# Side-chain preferences of a minibinder against the toxin RelE

A helical phenylalanine marks the site considered here on RelE, the toxin of a bacterial addiction module. Beside it lie leucines and valines, bordered by lysines and arginines. All structures and binding effects that follow come from computation rather than measurement.

Target sequence: MPTWKVELIPEAQNDFSSLDGSVRKRVLKQLVKLEQNPNCGDPLGNKAGINLEGYFKLYADKKRIRIIYEEVVDIIKVIAIDKREDMEVYRIALKRILSMKQD

Starting binder sequence: ERIIFPPNRPKGMGFEYRSEPGNPIHILTTTFANGRQVPLHFDMNDPERKRILEEILAMLRARQ

The 64-residue binder meets the target with its strands, a helix and an early loop. Each variant makes one change to the incumbent, the best binder so far.

## 1. Strand residue Thr30

Applied to this binder, changing threonine 30 to valine is predicted to be highly beneficial for binding. Threonine only grazes target Leu28, and valine only grazes target Phe16, so direct contacts explain little. Removing a hydroxyl from nonpolar surroundings may help, as may new hydrogen bonds from the binder's loop to target Thr3 and Lys5. Val30 is carried forward.

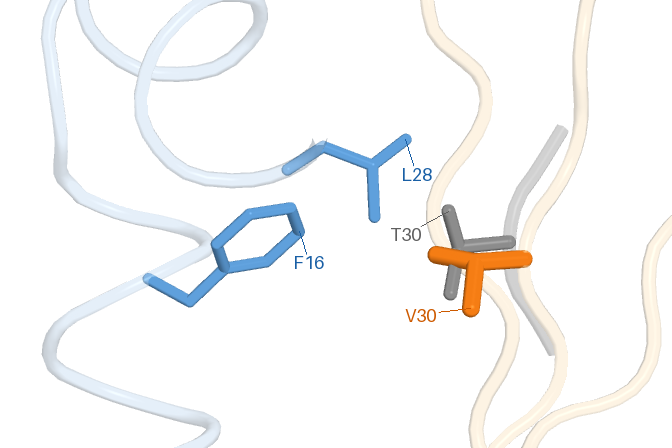
Threonine 30 (gray) to valine (orange), with target Phe16 and Leu28 in blue. The close-ups each come from a single predicted structure, whose polar contacts are dashed; some don't hold up in repeat predictions, and the text doesn't count them.

## 2. Helix residue Ile56

Changing isoleucine 56 to alanine should make binding much weaker. Isoleucine rests against target Leu28 and Lys29, whereas alanine keeps no lasting contact and probably leaves a hydrophobic gap. Ile56 stays.

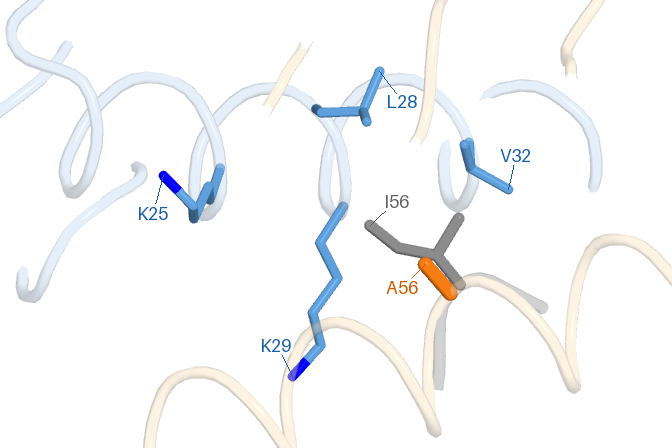
Isoleucine 56 to alanine, with target Lys25, Leu28, Lys29 and Val32.

## 3. Loop residue Lys11

In silico, the affinity of the lysine 11 to tryptophan variant is on par with the incumbent's. The indole replaces glancing contacts with packing against target Lys5 and Ile75, but the loop loses its hydrogen bonds from Asn8 and Pro10, perhaps cancelling any gain. Lys11 stays.

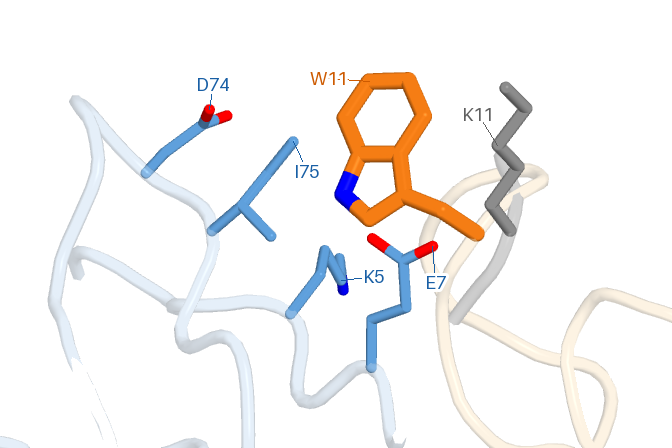
Lysine 11 to tryptophan, with target Lys5, Glu7, Asp74 and Ile75.

## 4. Strand residue Leu40

Changing leucine 40 to glutamine is expected to leave binding intact. Leucine lies against target Arg24, Lys25 and Leu28, while glutamine engages only Arg24 but hydrogen-bonds to it. The trade appears even, and the incumbent stands.

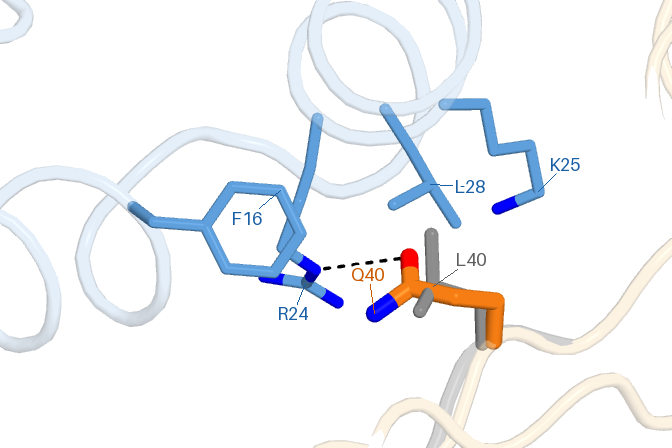
Leucine 40 to glutamine, with target Phe16, Arg24, Lys25 and Leu28.

## 5. Helix residue Glu55

Changing glutamate 55 to aspartate is predicted to be neutral for binding. Both acids contact target Lys29 and form a salt bridge with it, the flexible lysine presumably accommodating either length. Glu55 is retained.

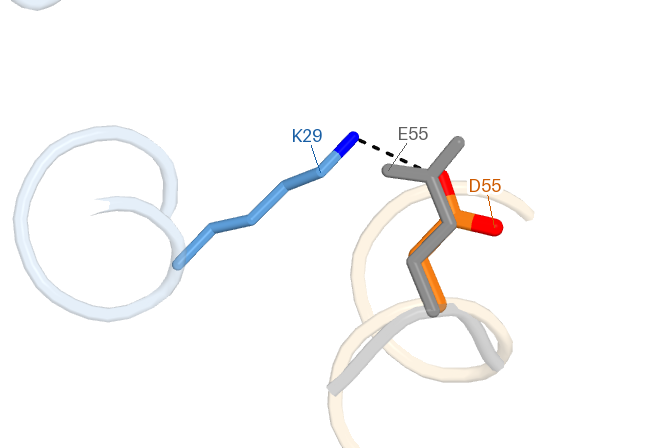
Glutamate 55 to aspartate, beside target Lys29.

## 6. Strand residue Phe32

Changing phenylalanine 32 to isoleucine should weaken binding greatly. The ring spans target Leu8, Gln13 and Phe16, but isoleucine reaches only Gln13, which also loses its hydrogen bond with binder Asn34. The shorter side chain seems unable to cover this patch, and Phe32 stays.

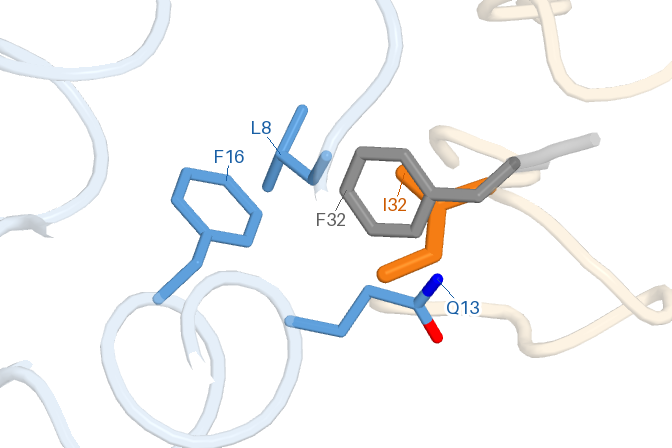
Phenylalanine 32 to isoleucine, with target Leu8, Gln13 and Phe16.

## 7. Strand residue His41

The histidine 41 to aspartate variant has about the same computed affinity as the incumbent. Either residue hydrogen-bonds to target Lys25 through the backbone, which probably makes the side chain unimportant. The change is not kept.

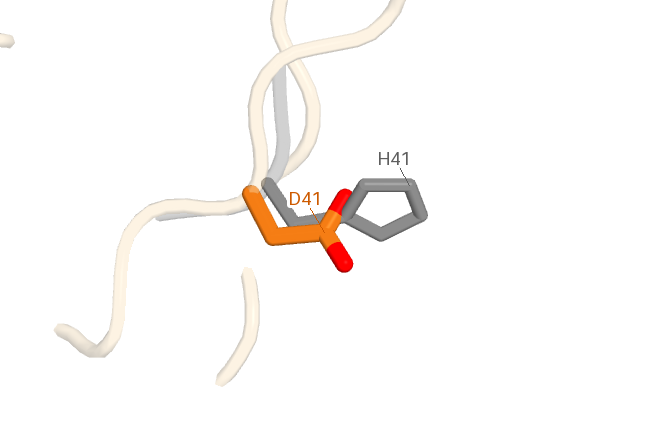
Histidine 41 to aspartate, with no target residue near enough to draw.

## 8. Strand residue Phe15

Changing phenylalanine 15 to serine is expected to lower binding. The ring covers target Leu28 and Val32, whereas the small, polar serine finds no stable partner. Lost hydrophobic burial is the likely cost, and Phe15 stays.

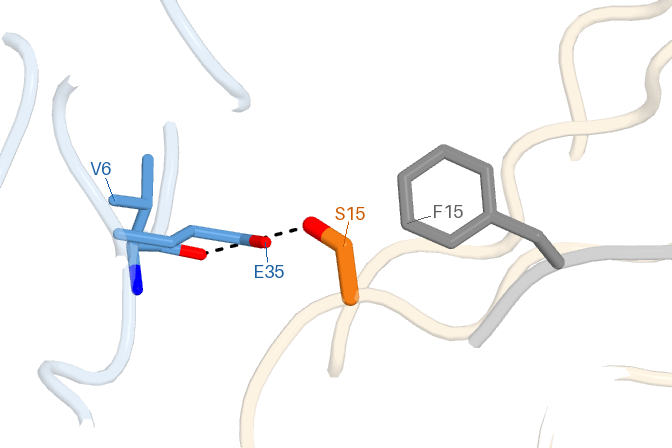
Phenylalanine 15 to serine, the old binder overlaid on the new pose, with target Val6 and Glu35.

## 9. Loop residue Met13

In this binder, changing methionine 13 to phenylalanine is predicted to be highly detrimental to binding. Both touch target Val6 and Leu31, but the ring exchanges target Glu35 for Leu8, and binder Asn8 and Pro10 lose their hydrogen bonds. A rigid ring may displace the loop where flexible methionine fits. Met13 stays.

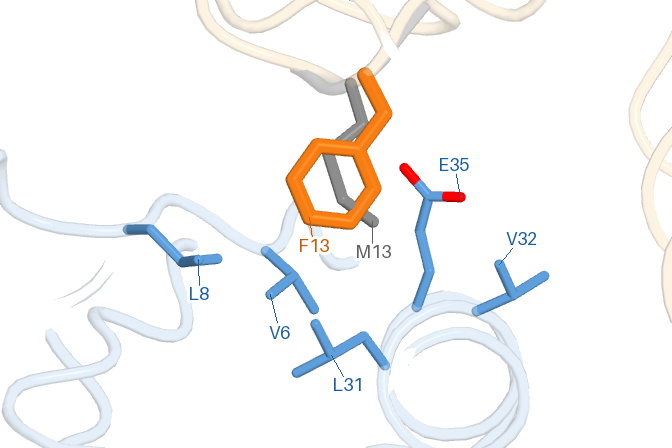
Methionine 13 to phenylalanine, with target Val6, Leu8, Leu31, Val32 and Glu35.

## 10. Strand residue Phe15

Changing phenylalanine 15 to asparagine should make binding weaker. Asparagine merely brushes target Leu28 and gives up target Val32. As with serine, a smaller polar group appears a poor match for these aliphatic residues, and the incumbent stands.

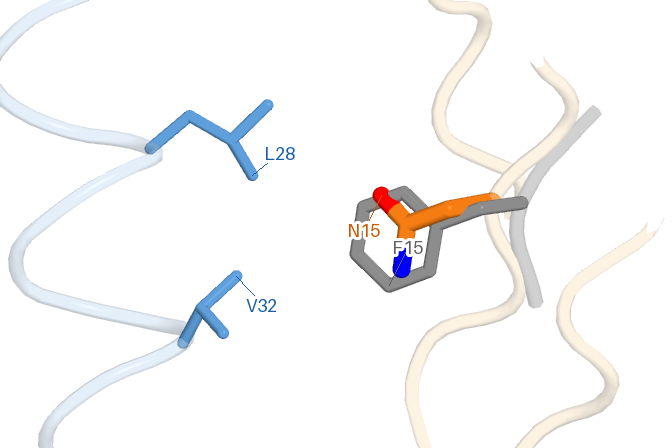
Phenylalanine 15 to asparagine, with target Leu28 and Val32.

## 11. Loop residue Arg9

In silico, the arginine 9 to lysine variant roughly matches the incumbent in affinity. Lysine loses the hydrogen bond to the backbone of target Thr3, but preserves the contact with target Lys5 and the salt bridge to target Asp74. The two cations seem interchangeable, and the change is not kept.

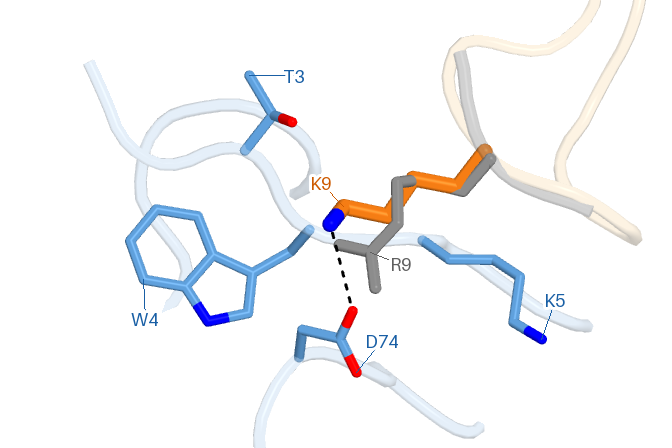
Arginine 9 to lysine, with target Thr3, Trp4, Lys5 and Asp74.

## 12. Helix residue Met59

Changing methionine 59 to tyrosine is expected to leave binding much as it is. Tyrosine still meets target Val32 and Gln36, and exchanges contact with target Lys33 for a hydrogen bond to target Glu35. The binder's helix loses some packing against target Lys25 and Lys29, possibly offsetting that bond. Met59 stays.

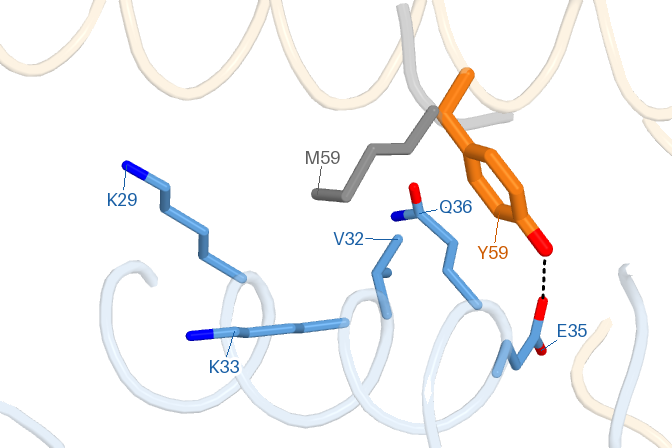
Methionine 59 to tyrosine, with target Val32, Lys33, Glu35 and Gln36.

## 13. Strand residue Phe32

Changing phenylalanine 32 to threonine is predicted to harm binding severely. Threonine hydrogen-bonds to target Gln13 but, like isoleucine, misses target Leu8 and Phe16. That both fare badly suggests the ring's reach matters more than polarity alone. Phe32 is retained.

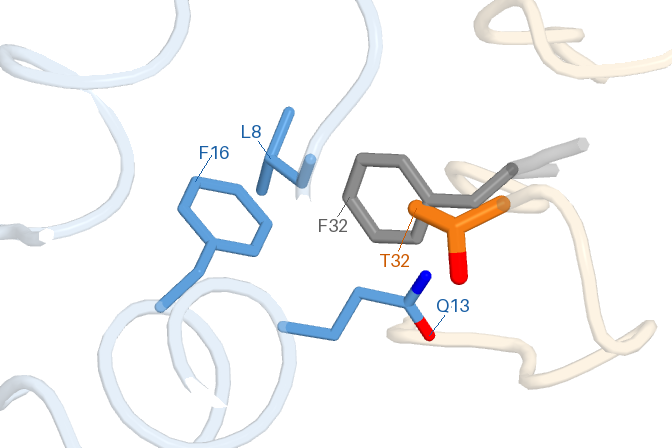
Phenylalanine 32 to threonine, with target Leu8, Gln13 and Phe16.

## 14. Loop residue Lys11

Changing lysine 11 to aspartate should make binding far weaker. Lysine skims target Lys5, Val6 and Glu7, while aspartate holds no contact and the binder adopts a different pose. Since uncharged tryptophan is tolerated, repulsion from target Glu7 is a likelier cause than loss of the positive charge. Lys11 stays.

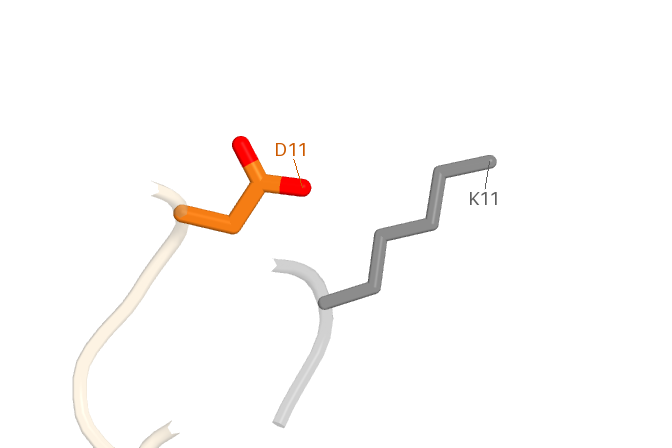
Lysine 11 to aspartate, the old binder overlaid on the new pose, with no target residue near enough to draw.

## 15. Helix residue Arg49

The computed affinity of the arginine 49 to aspartate variant improves over the incumbent's. Arginine touches target Ser22 and Lys25, placing its positive charge near both Lys25 and Arg26 of the target. Aspartate instead forms a salt bridge with that lysine, apparently turning repulsion into attraction. Asp49 is carried forward with Val30.

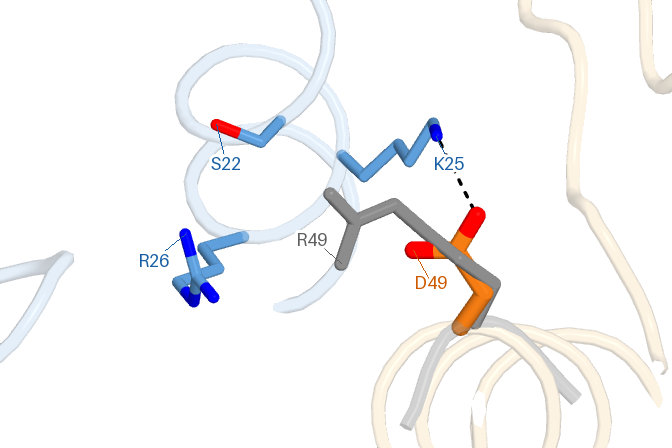
Arginine 49 to aspartate, with target Ser22, Lys25 and Arg26.

## 16. Helix residue Ile56

Changing isoleucine 56 to glutamate is expected to lower binding sharply. Glutamate still touches target Lys29 and hydrogen-bonds to its backbone, but leaves target Leu28. Together with the alanine variant, this suggests a need for nonpolar bulk despite the nearby positive charge. Ile56 stays.

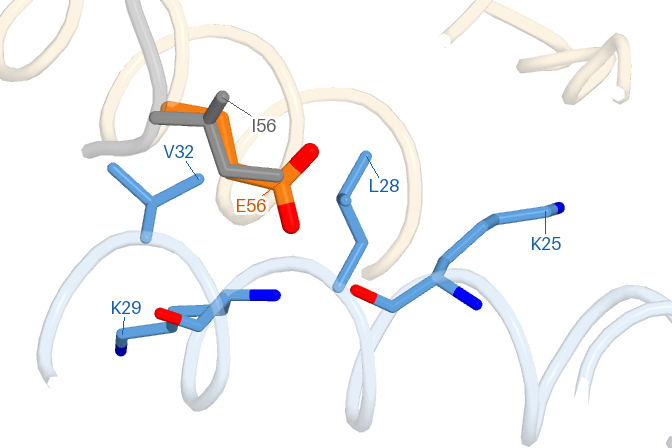
Isoleucine 56 to glutamate, with target Lys25, Leu28, Lys29 and Val32.

## 17. Loop residue Arg9

Applied to the incumbent, changing arginine 9 to glycine is predicted to benefit binding. Glycine gives up the bonds to target Thr3 and Asp74 and scarcely reaches target Lys5, so its own contacts do not explain the gain. Binder Lys11, however, now lies against target Ile75 and forms a salt bridge with target Glu7, perhaps because the loop is freer to settle. Gly9 is carried forward.

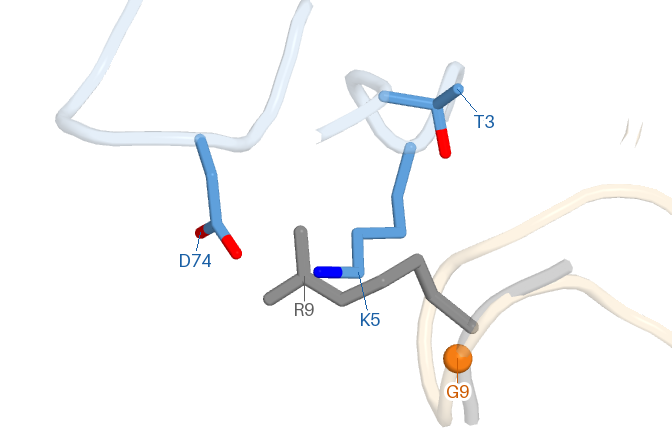
Arginine 9 to glycine, with target Thr3, Lys5 and Asp74.

## 18. Strand residue Leu40

Changing leucine 40 to glutamine in this newer incumbent should make binding little different. Glutamine loses target Phe16 and Lys25, keeps target Arg24 and Leu28, and again hydrogen-bonds to the arginine, which may compensate. Leu40 is retained.

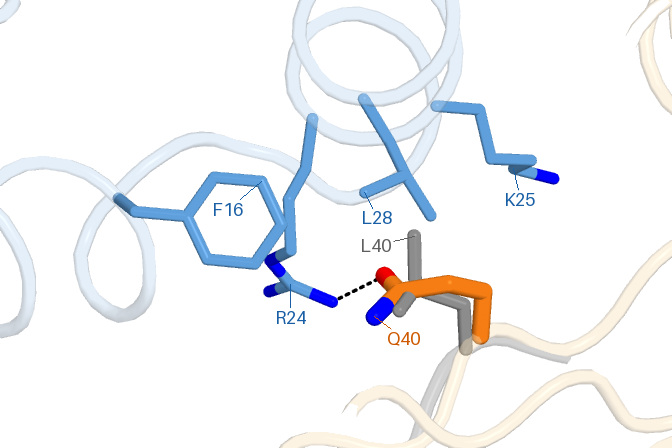
Leucine 40 to glutamine, with target Phe16, Arg24, Lys25 and Leu28.

## What the target favors

The best design combines threonine 30 to valine, arginine 49 to aspartate and arginine 9 to glycine. It is predicted to bind far better than the starting binder, and its interface is modelled with confidence.

Final binder sequence: ERIIFPPNGPKGMGFEYRSEPGNPIHILTVTFANGRQVPLHFDMNDPEDKRILEEILAMLRARQ

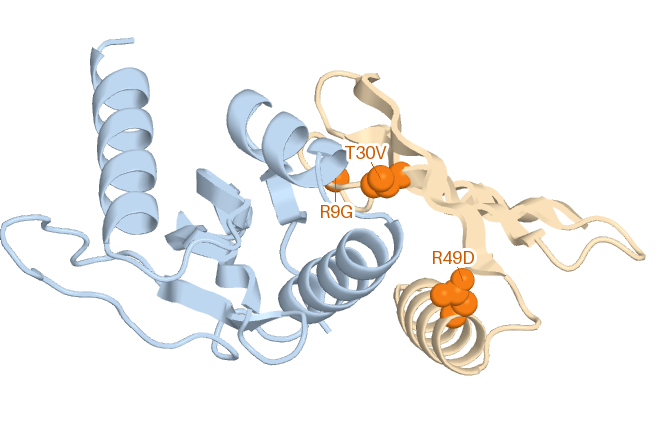
The final complex, with the target pale blue, the binder pale orange and the side chains that differ from the start as orange spheres.

The predictions favor a hydrophobic core to the interface: an aromatic ring at binder position 32 against target Leu8 and Phe16, another at 15 over target Leu28 and Val32, and aliphatic bulk at 56 against target Leu28. They prefer flexible methionine to phenylalanine at 13, and valine to threonine at 30.

Around that core they favor complementary charge, with an acid at binder position 49 facing target Lys25 and either acid at 55 facing target Lys29. Glycine is preferred at binder position 9, while 40, 41 and 59 tolerate the alternatives tried. The predictions argue against smaller or polar residues at binder positions 15, 32 and 56, aspartate at 11, and arginine at 49 beside the target's basic helix.